The starting design is an antibody Fv that sits across the helices and neighbouring loops of a bacterial Asp23/Gls24 family envelope stress response protein. All structures and binding effects here are computed, and none has been measured.

Target: MKGEVNVDISPNVIVSIASKAAMEVKGVYGLETPSNVSFLRRPQPHGVKVGISDNKIRLEIYIIAEEGFYLPEVGLNLQEHIKEEVERTTGMNVERVDVYIQGIHFSKSEEVEE

Starting design: VH: QVQLQESGPELVKPGASVKISCKASGYTFTRYLMSWVKQSNGKSLEWIGIILLEYDFINYNQKFKGKATLTVDQASSTAYMQLNSLTSEDSAVYYCVRGPNLRDPLDYWGQGTTLTVSS VL: DIVLTQSPSSIYASLGERVTLTCKASQDVNNFLNWFQQKPGKSPKTLIYRANKLMDGVPSRFSGGGSGQDYSLTISSLEFEDIGIYYCLQGSSSPATFGGGTRLEIK

Backbone model:
């Protein structure tokens, strides 16, 4: 193990690219990491989990969707756009993009005062 | 066509700072990466760092942390490199270099900026 | 850091000769290997990326090959305009690193 140098692009840059790409897809309200990931004991990027193996990238994308969008289509558009942007910018192959829709954001109600 | 126009030669005193500019044209500035490369004595090449403007990401070669600062001005499509605390070892030709992605970071080169640090 | 060792350090060859330059990496760079040429007094120009892909406008007499740790650049028929120094560069691992160069001259 000593003396080996991994082929690396920082996971942080991949997270940044994937996060921005996800927010560009219609029907995405925001990114949100599931509450149960605290078991990882390390800071996790909001809504994006990156795995790199054998020069290939695997992504897990956790989002809150906007109401009024067809969720399977939002998921497919996320997969396509994130793969395209990450591959273009990093020069690496994206093997898999898994999308997890954690919830739906509903339009604001009229504000109610006391 | 892709063009990278660097600022002209610099002659500076030890301990000073210098800021080299690189004006880009012929492509969408924010969709590509910009690297900076040092060439010493017309042969030794070292990568200084890379900036991904679209994602506010900068990565420096550890050797140049504290020495070099990379910035961009989107409005003028210009990249900048500031070199601090200059010594004679900083005398070199400095190139800005465009790249389409992190794994192919050097496709088109600027003409080079000669920096001479003389005591 | 990944070390790139280029050989030979100098080549003297005749016009029309087939010339092969080599670049050995200290570890597998997974074909993230570039070749560029620097003519005397000029800035570098990238010739080949991803080990074997020609940049637009590069003459077809240039070709790249190899994999893993061992890469080569071949000029199938040497021309006067090919005089200069040829460098390899790896983009597989940060920091990106360069070979020491191979000087190509016409004898």
């Amino acid at each position: 193990m000593k003396g080996e140098v991994n082929v690396d692009i920082s996971p942080n840059v991949i997270v940044s690219i994937a996060s921005k790409a996800a927010m560009e897809v219609k029907g995405v309200y925001g990114l949100e990491t599931p509450s149960n990931v605290s078991f990882l004991r390390r800071p996790q990027p909001h809504g994006v989990k990156v795995g790199i193996s054998d020069n290939k990238i695997r992504l897990e994308i956790y989002i809150i969707a906007e109401e009024g969008f067809y969720l399977p289509e939002v998921g497919l558009n996320l997969q396509e756009h994130i793969k395209e942007e990450v591959e273009r910018t990093t020069g690496m192959n994206v093997e898999r993009v898994d999308v997890y829709i954690q919830g739906i954001h509903f339009s604001k109600s009229e504000e109610v005062e006391e | 066509q892709v063009q990278l126009q660097e600022s002209g030669p610099e002659l500076v005193k030890p301990g000073a700072s210098v800021k080299i500019s690189c004006k880009a044209s012929g492509y969408t500035f924010t969709r590509y990466l910009m690297s900076w490369v040092k060439q010493s004595n017309g042969k030794s090449l070292e990568w200084i760092g890379i900036i991904l403007l679209e994602y506010d990401f900068i990565n420096y070669n550890q050797k140049f942390k504290g020495k070099a600062t990379l910035t961009v001005d989107q409005a003028s499509s210009t990249a900048y490199m500031q070199l601090n605390s200059l010594t004679s070892e900083d005398s070199a030709v400095y190139y800005c270099v465009r790249g389409p992605n992190l794994r192919d970071p050097l496709d088109y080169w600027g003409q080079g900026t000669t920096l001479t640090v003389s005591s | 850091d990944i070390v790139l060792t280029q050989s030979p350090s100098s080549i003297y060859a005749s016009l029309g000769e087939r010339v092969t330059l080599t670049c050995k990496a200290s570890q597998d760079v997974n074909n993230f290997l570039n070749w560029f040429q620097q003519k005397p007094g000029k800035s570098p120009k990238t010739l080949i990326y991803r080990a074997n892909k020609l940049m637009d406008g590069v003459p077809s007499r240039f070709s790249g090959g190899g994999s893993g740790q061992d890469y080569s650049l071949t000029i199938s028929s040497l021309e006067f305009e090919d005089i200069g120094i040829y460098y390899c560069l790896q983009g597989s691992s940060s920091p990106a690193t360069f070979g020491g160069g191979t000087r190509l001259e016409i004898k």

Binder residues carry HC or LC for the heavy or light chain and are numbered sequentially along each chain; residues without a prefix belong to the target.

CDR-H3 lies where a target helix runs out into a loop. HC Asn101 rests against Thr89, Thr90 and Gly91, while HC Leu102 and HC Arg103 form main-chain hydrogen bonds with Thr89 and Thr90. Alongside, HC Tyr55 and HC Phe57 cover the helix bearing Val13, Ile17 and Lys20, and salt bridges join HC Arg31 to Glu85 and HC Glu54 to Arg88. LC Arg50 and LC Ser92 hydrogen-bond to the backbone at Gly91 and Asp8, respectively.

## Candidate 1: LC Ser93Asp

LC Ser93Asp puts an acid in CDR-L3, where the serine only grazes Asp8. Predicted binding is essentially unchanged, and the starting design remains the template. The aspartate brushes Glu4, Asn6 and Val7, apparently without finding a firm partner.

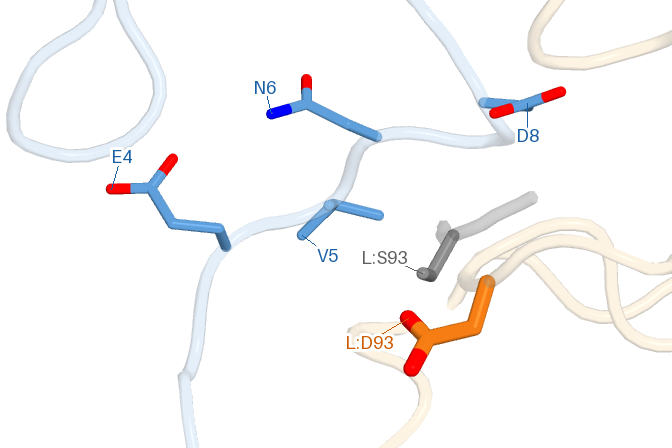
LC Ser93Asp is shown with the old side chain in gray, the new one in orange, and target Glu4, Val5, Asn6 and Asp8 in blue. These views use one predicted model apiece and draw its polar contacts as dashes; some don't hold up in repeat predictions, and the text doesn't count them.

## Candidate 2: LC Ser94Arg

The next serine, also at the fringe of Asp8, is replaced in LC Ser94Arg. The modelled interface holds level, and the substitution is not kept. The arginine lies against Asp8 and hydrogen-bonds to its backbone, but the bond from LC Arg50 to Gly91 disappears and HC Glu54 comes near the like-charged Glu24. Gains and losses may cancel.

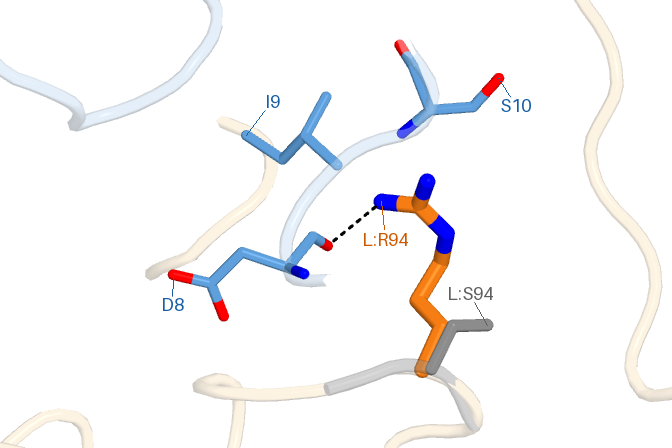
LC Ser94Arg appears beside target Asp8, Ile9 and Ser10.

## Candidate 3: HC Pro100Asp and HC Leu102Tyr

Both substitutions fall in CDR-H3. HC Pro100 hardly reaches Arg88, whereas HC Leu102 nestles against Ile9 and Thr90 and pairs its backbone with Thr89. This candidate is a far poorer predicted binder and is dropped. It has no reliable pose, so its contacts cannot be read. Tyrosine may crowd the leucine's site, or replacing proline with an acid may unsettle the loop.

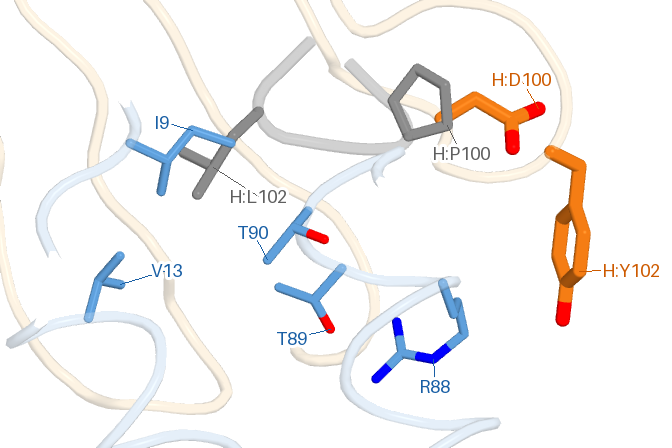
HC Leu102Tyr and HC Pro100Asp are laid onto the template's pose, with target Ile9, Val13, Arg88, Thr89 and Thr90.

## Candidate 4: HC Tyr55Ser and LC Phe32Ser

Two aromatics become serine. HC Tyr55, in CDR-H2, covers Ile17 and Lys20 and hydrogen-bonds to Glu85; LC Phe32, in CDR-L1, skims Asn55 and Gly91. The pair is predicted to weaken binding, so the template stands. The candidate's placement is uncertain. Removing the ring from the helix is a plausible cause, though the two effects cannot be separated.

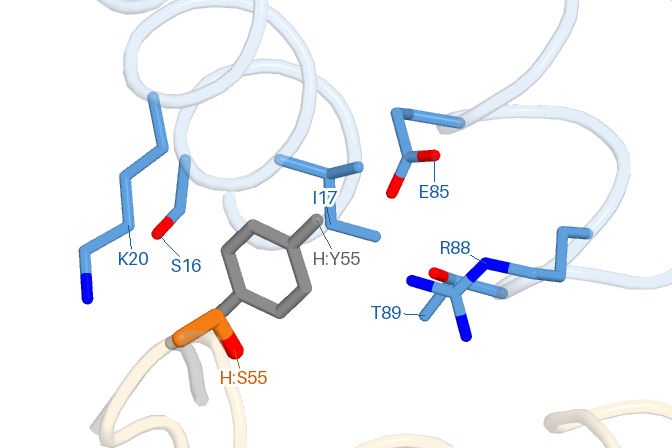
HC Tyr55Ser is drawn among target residues including Ile17, Lys20 and Glu85.

## Candidate 5: HC Arg103Leu and LC Ser94Thr

HC Arg103 stretches over Ile9, Gly91 and Met92 and hydrogen-bonds to Asn55, while LC Ser94 has only its glancing contact with Asp8. With leucine and threonine in their places, the modelled interface improves, and this becomes the template.

The leucine gives up the Asn55 bond but keeps the backbone pairing with Thr90 and settles among Val7, Ile9 and Met92. LC Asn30 also comes to rest on Val5. Since the threonine still scarcely meets Asp8, the likelier explanation is a hydrophobic side chain suiting a hydrophobic patch, although neither substitution is tested alone.

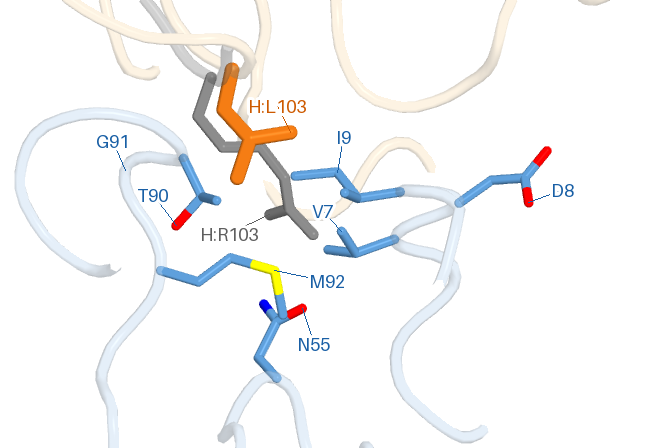
HC Arg103Leu is shown with nearby target residues, including Val7, Ile9, Asn55 and Met92.

## Candidate 6: HC Asn101Leu, LC Asn30Gln and LC Ser92Arg

Three loops change together. HC Asn101 lies along Thr89 to Gly91, LC Asn30 touches Val5, and LC Ser92 hydrogen-bonds to the backbones of Asn6 and Asp8. Predicted binding weakens sharply, and none of the substitutions is retained. No dependable pose emerges to explain why. HC Asn101 and LC Ser92 both sit close to the target's main chain, where bulkier replacements may not fit.

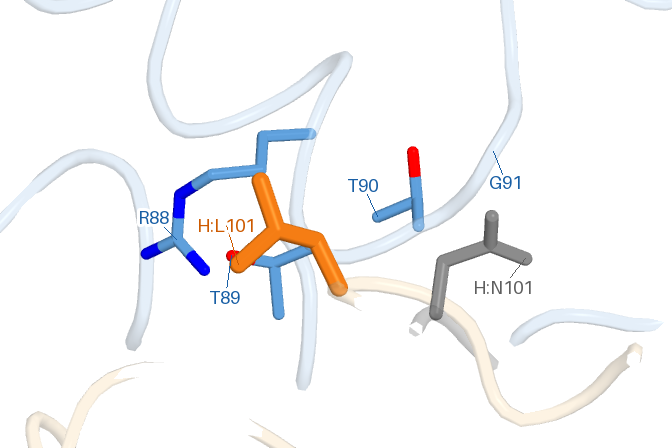
HC Asn101Leu is superimposed on the template's pose beside target Arg88, Thr89, Thr90 and Gly91.

## Candidate 7: LC Asn30Tyr

LC Asn30Tyr enlarges the CDR-L1 residue resting on Val5. The result is a better predicted binder and the new template. The tyrosine spans Val5 and Val7 and hydrogen-bonds to the Val5 backbone, while HC Tyr55 gains contact with Thr89. Engaging more of the target than Val5 alone probably accounts for the gain.

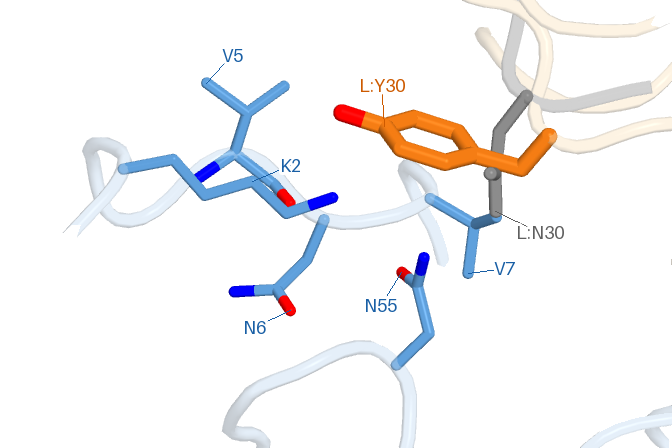
LC Asn30Tyr faces target Lys2, Val5, Asn6, Val7 and Asn55.

## Candidate 8: LC Ser92Thr

LC Ser92Thr adds a methyl group to the residue whose backbone pairs with Asp8. It makes little difference to predicted binding, and the template keeps serine. Threonine preserves the pairing and reaches Val7, and LC Ser93 now leans on Asp8, but these additions seem too modest to matter here.

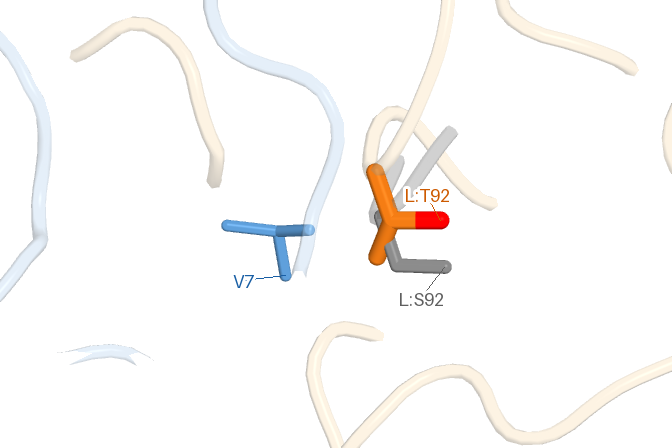
LC Ser92Thr is seen next to target Val7.

## Candidate 9: HC Tyr55Trp and HC Pro100Tyr

Both positions receive larger rings. In the template, HC Tyr55 lies against Ser16, Ile17, Lys20 and Thr89, and HC Pro100 is at the edge of Arg88. The modelled interface deteriorates, and the candidate is set aside. Tryptophan holds Ile17 and Lys20 but loses Ser16 and Thr89, while HC Tyr100 remains peripheral. A poorer fit of the indole is plausible, though losing the proline could contribute.

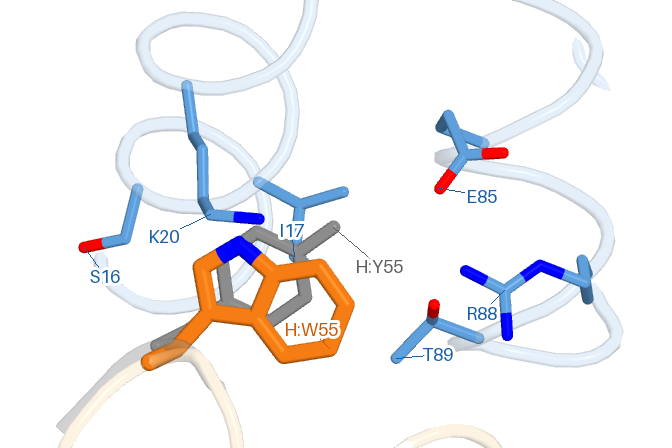
HC Tyr55Trp appears with target Ser16, Ile17, Lys20, Glu85, Arg88 and Thr89.

## Candidate 10: HC Pro100Arg

HC Pro100Arg changes only the proline that skirts Arg88. This is neither a better nor a poorer predicted binder, and the template is unchanged. Arginine makes the same marginal contact, suggesting that proline itself is not essential. That shifts some suspicion toward the accompanying substitutions in candidates 3 and 9, without clearing aspartate or tyrosine here.

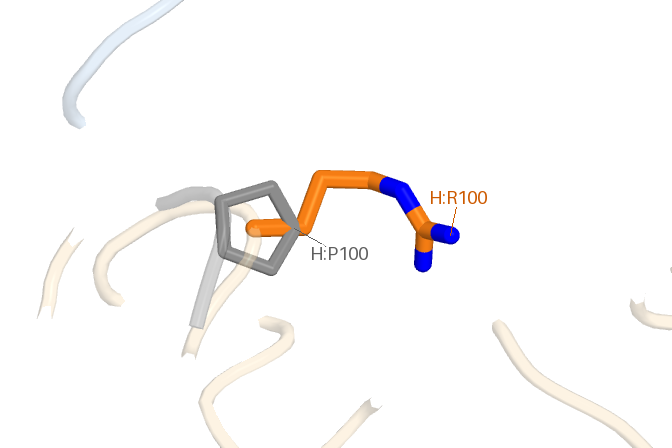
HC Pro100Arg is shown with no target residue near enough to draw.

## Candidate 11: HC Phe57Tyr

In CDR-H2, HC Phe57Tyr adds a hydroxyl to the ring covering Val13. The substitution is predicted to strengthen binding and is carried forward. Tyrosine covers the same valine with no new hydrogen bond, so the contacts do not explain the gain.

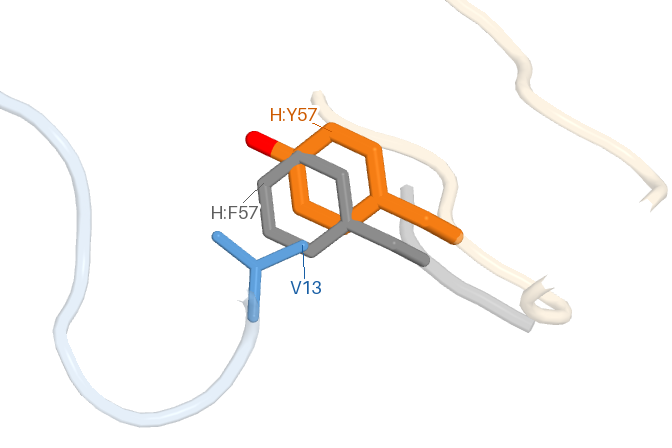
HC Phe57Tyr sits beside target Val13.

## Candidate 12: HC Asn101Tyr

HC Asn101Tyr places a ring where asparagine follows Thr89, Thr90 and Gly91. The modelled interface deteriorates severely, so asparagine stays. The tyrosine contacts Arg88, Thr90 and Gly91, while HC Tyr55 loses Thr89 and HC Leu103 loses Ile9. Those losses elsewhere suggest that the extra bulk levers neighbouring residues off the target.

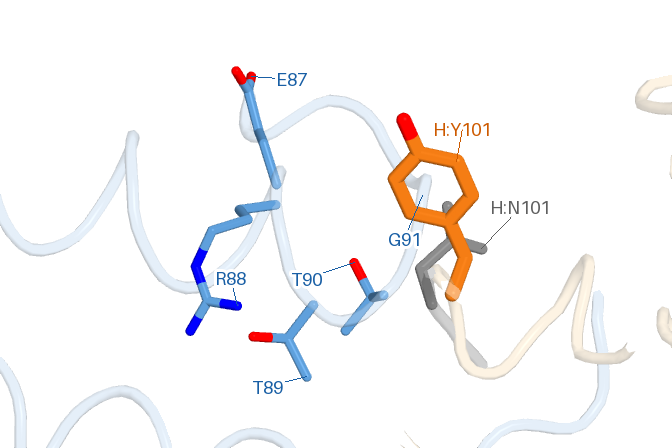
HC Asn101Tyr is drawn against the target stretch from Glu87 to Gly91.

## Candidate 13: HC Arg31Lys, HC Leu103Arg and LC Tyr30Asp

HC Arg31, in CDR-H1, bridges to Glu85 and lies against Arg88, bonding to it through its own backbone. HC Leu103 contacts Val7, Ile9, Thr90 and Met92, and LC Tyr30 covers Val5 to Val7. Replacing all three gives a much poorer predicted binder, which is discarded.

Lysine loses the salt bridge but stays near the positive Arg88. The restored arginine touches Ile9 and Met92 without the Thr90 backbone bond, and aspartate merely brushes Asn55. Other light-chain links to Val7, Asp8 and Gly91 also vanish. The damage looks distributed and cannot be assigned to one substitution.

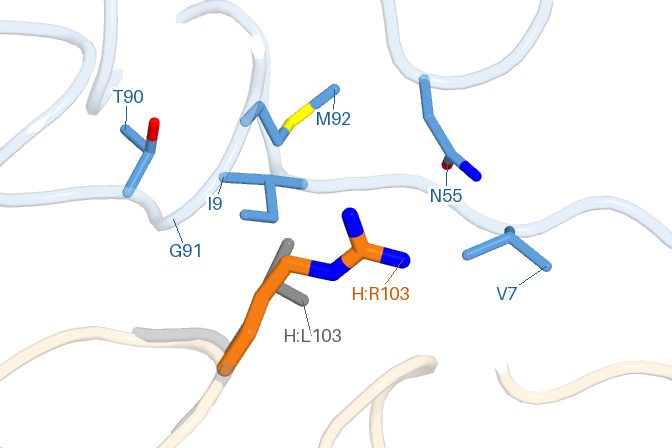
HC Leu103Arg is shown with target Val7, Ile9, Asn55, Thr90, Gly91 and Met92.

## Candidate 14: HC Leu33Tyr, LC Gly91Ala and LC Ser92Thr

Neither HC Leu33 in CDR-H1 nor LC Gly91 in CDR-L3 touches the target consistently, and LC Ser92 pairs with the Asp8 backbone. Together the substitutions are predicted to strengthen binding, and all three enter the template.

HC Tyr33 reaches Thr89 and hydrogen-bonds to its backbone. LC Thr92 again adds Val7, while LC Ala91 makes no lasting contact. Because the threonine alone is neutral in candidate 8, the tyrosine is the likeliest contributor, though alanine could help indirectly by restraining its loop.

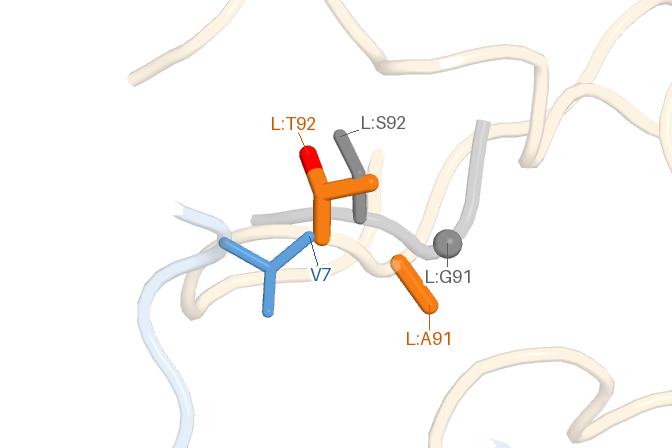
LC Ser92Thr and LC Gly91Ala appear with target Val7.

## Candidate 15: LC Tyr30Phe

LC Tyr30Phe removes the hydroxyl from a ring that now lies over Val5, Asn6, Val7 and Asn55. Predicted binding stays about level, and tyrosine is retained. Phenylalanine covers the same residues, so the hydroxyl appears dispensable.

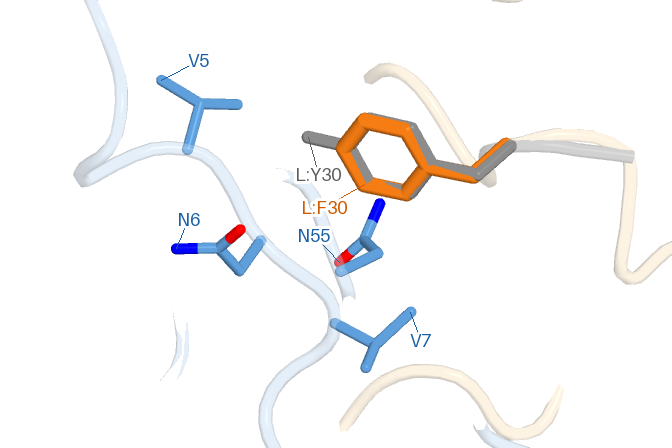
LC Tyr30Phe is drawn with target Val5, Asn6, Val7 and Asn55.

## Candidate 16: HC Tyr55Gly and LC Tyr30Ile

Two tyrosines are replaced: HC Tyr55, which meets Ile17, Lys20 and Thr89 and bonds to Glu85, and LC Tyr30, over Val5 to Val7 and Asn55. The modelled interface deteriorates greatly, leaving the template in place.

Glycine offers only a backbone hydrogen bond to Ser16. Isoleucine keeps Asn6 and Asn55 but neither valine, and LC Phe32 and LC Thr92 both let go of Val7. Lost packing on both flanks probably explains the result.

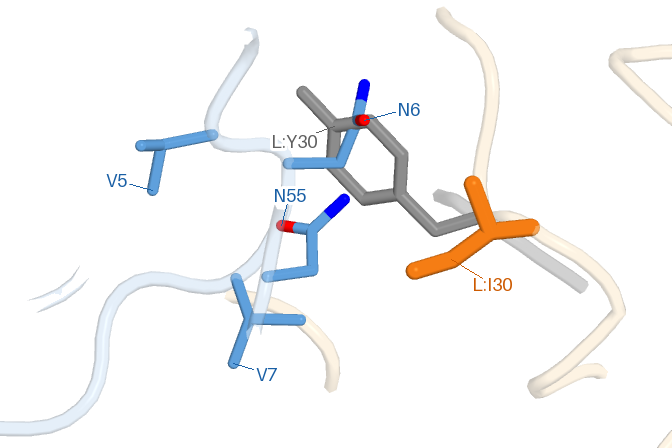
LC Tyr30Ile is seen beside target Val5, Asn6, Val7 and Asn55.

## Candidate 17: LC Tyr30Thr

LC Tyr30Thr exchanges the ring over Val5 to Val7 and Asn55 for a small polar side chain. The candidate is a comparable predicted binder, and the template stands. Threonine keeps Val5 and hydrogen-bonds to Asn55, while LC Asp28 also meets Val5. These contacts may compensate for the missing ring.

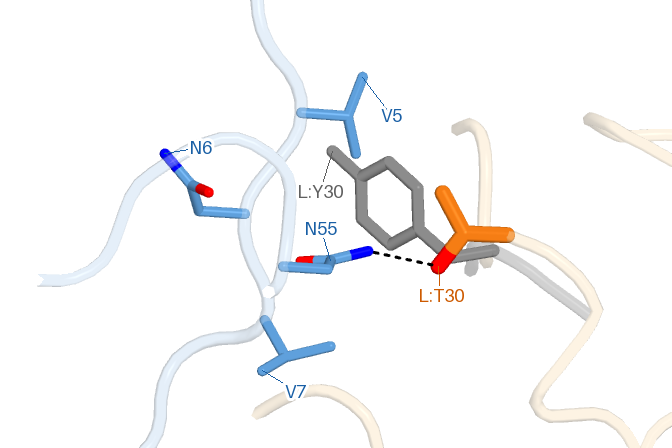
LC Tyr30Thr is shown facing target Val5, Asn6, Val7 and Asn55.

## The resulting design

Candidate 14 is the best design overall and a far better predicted binder than the start. It carries HC Leu33Tyr, HC Phe57Tyr, HC Arg103Leu, LC Asn30Tyr, LC Gly91Ala, LC Ser92Thr and LC Ser94Thr, and its interface is modelled with confidence.

Final design: VH: QVQLQESGPELVKPGASVKISCKASGYTFTRYYMSWVKQSNGKSLEWIGIILLEYDYINYNQKFKGKATLTVDQASSTAYMQLNSLTSEDSAVYYCVRGPNLLDPLDYWGQGTTLTVSS VL: DIVLTQSPSSIYASLGERVTLTCKASQDVYNFLNWFQQKPGKSPKTLIYRANKLMDGVPSRFSGGGSGQDYSLTISSLEFEDIGIYYCLQATSTPATFGGGTRLEIK

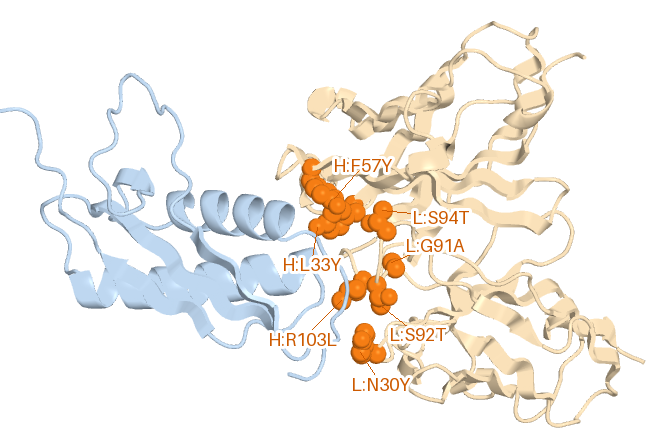
The whole final complex shows the target in pale blue, the binder in pale orange, and side chains that differ from the start as orange spheres.

The predictions favor a binder that follows the target's backbone at Thr89, Thr90 and Asp8 and covers the hydrophobic surface nearby. At the centre, that means a compact asparagine at HC 101 and leucines at HC 102 and HC 103, against Val7, Ile9 and Val13. Over the helices, they favor tyrosine at HC 57 and probably at HC 55 and HC 33, with the salt bridges from HC Arg31 and HC Glu54 preserved. LC 30 does best holding Val5 plus neighbouring surface, which tyrosine, phenylalanine and threonine all achieve.

The charges tried singly at peripheral HC 100, LC 93 and LC 94 bring no predicted benefit. The clearest thing to avoid is a bulky ring at HC 101. The combined substitutions also argue, less directly, against shrinking or enlarging HC Tyr55, enlarging HC Leu102, and putting charged side chains against the hydrophobic patch formed by Val5, Val7, Ile9 and Met92.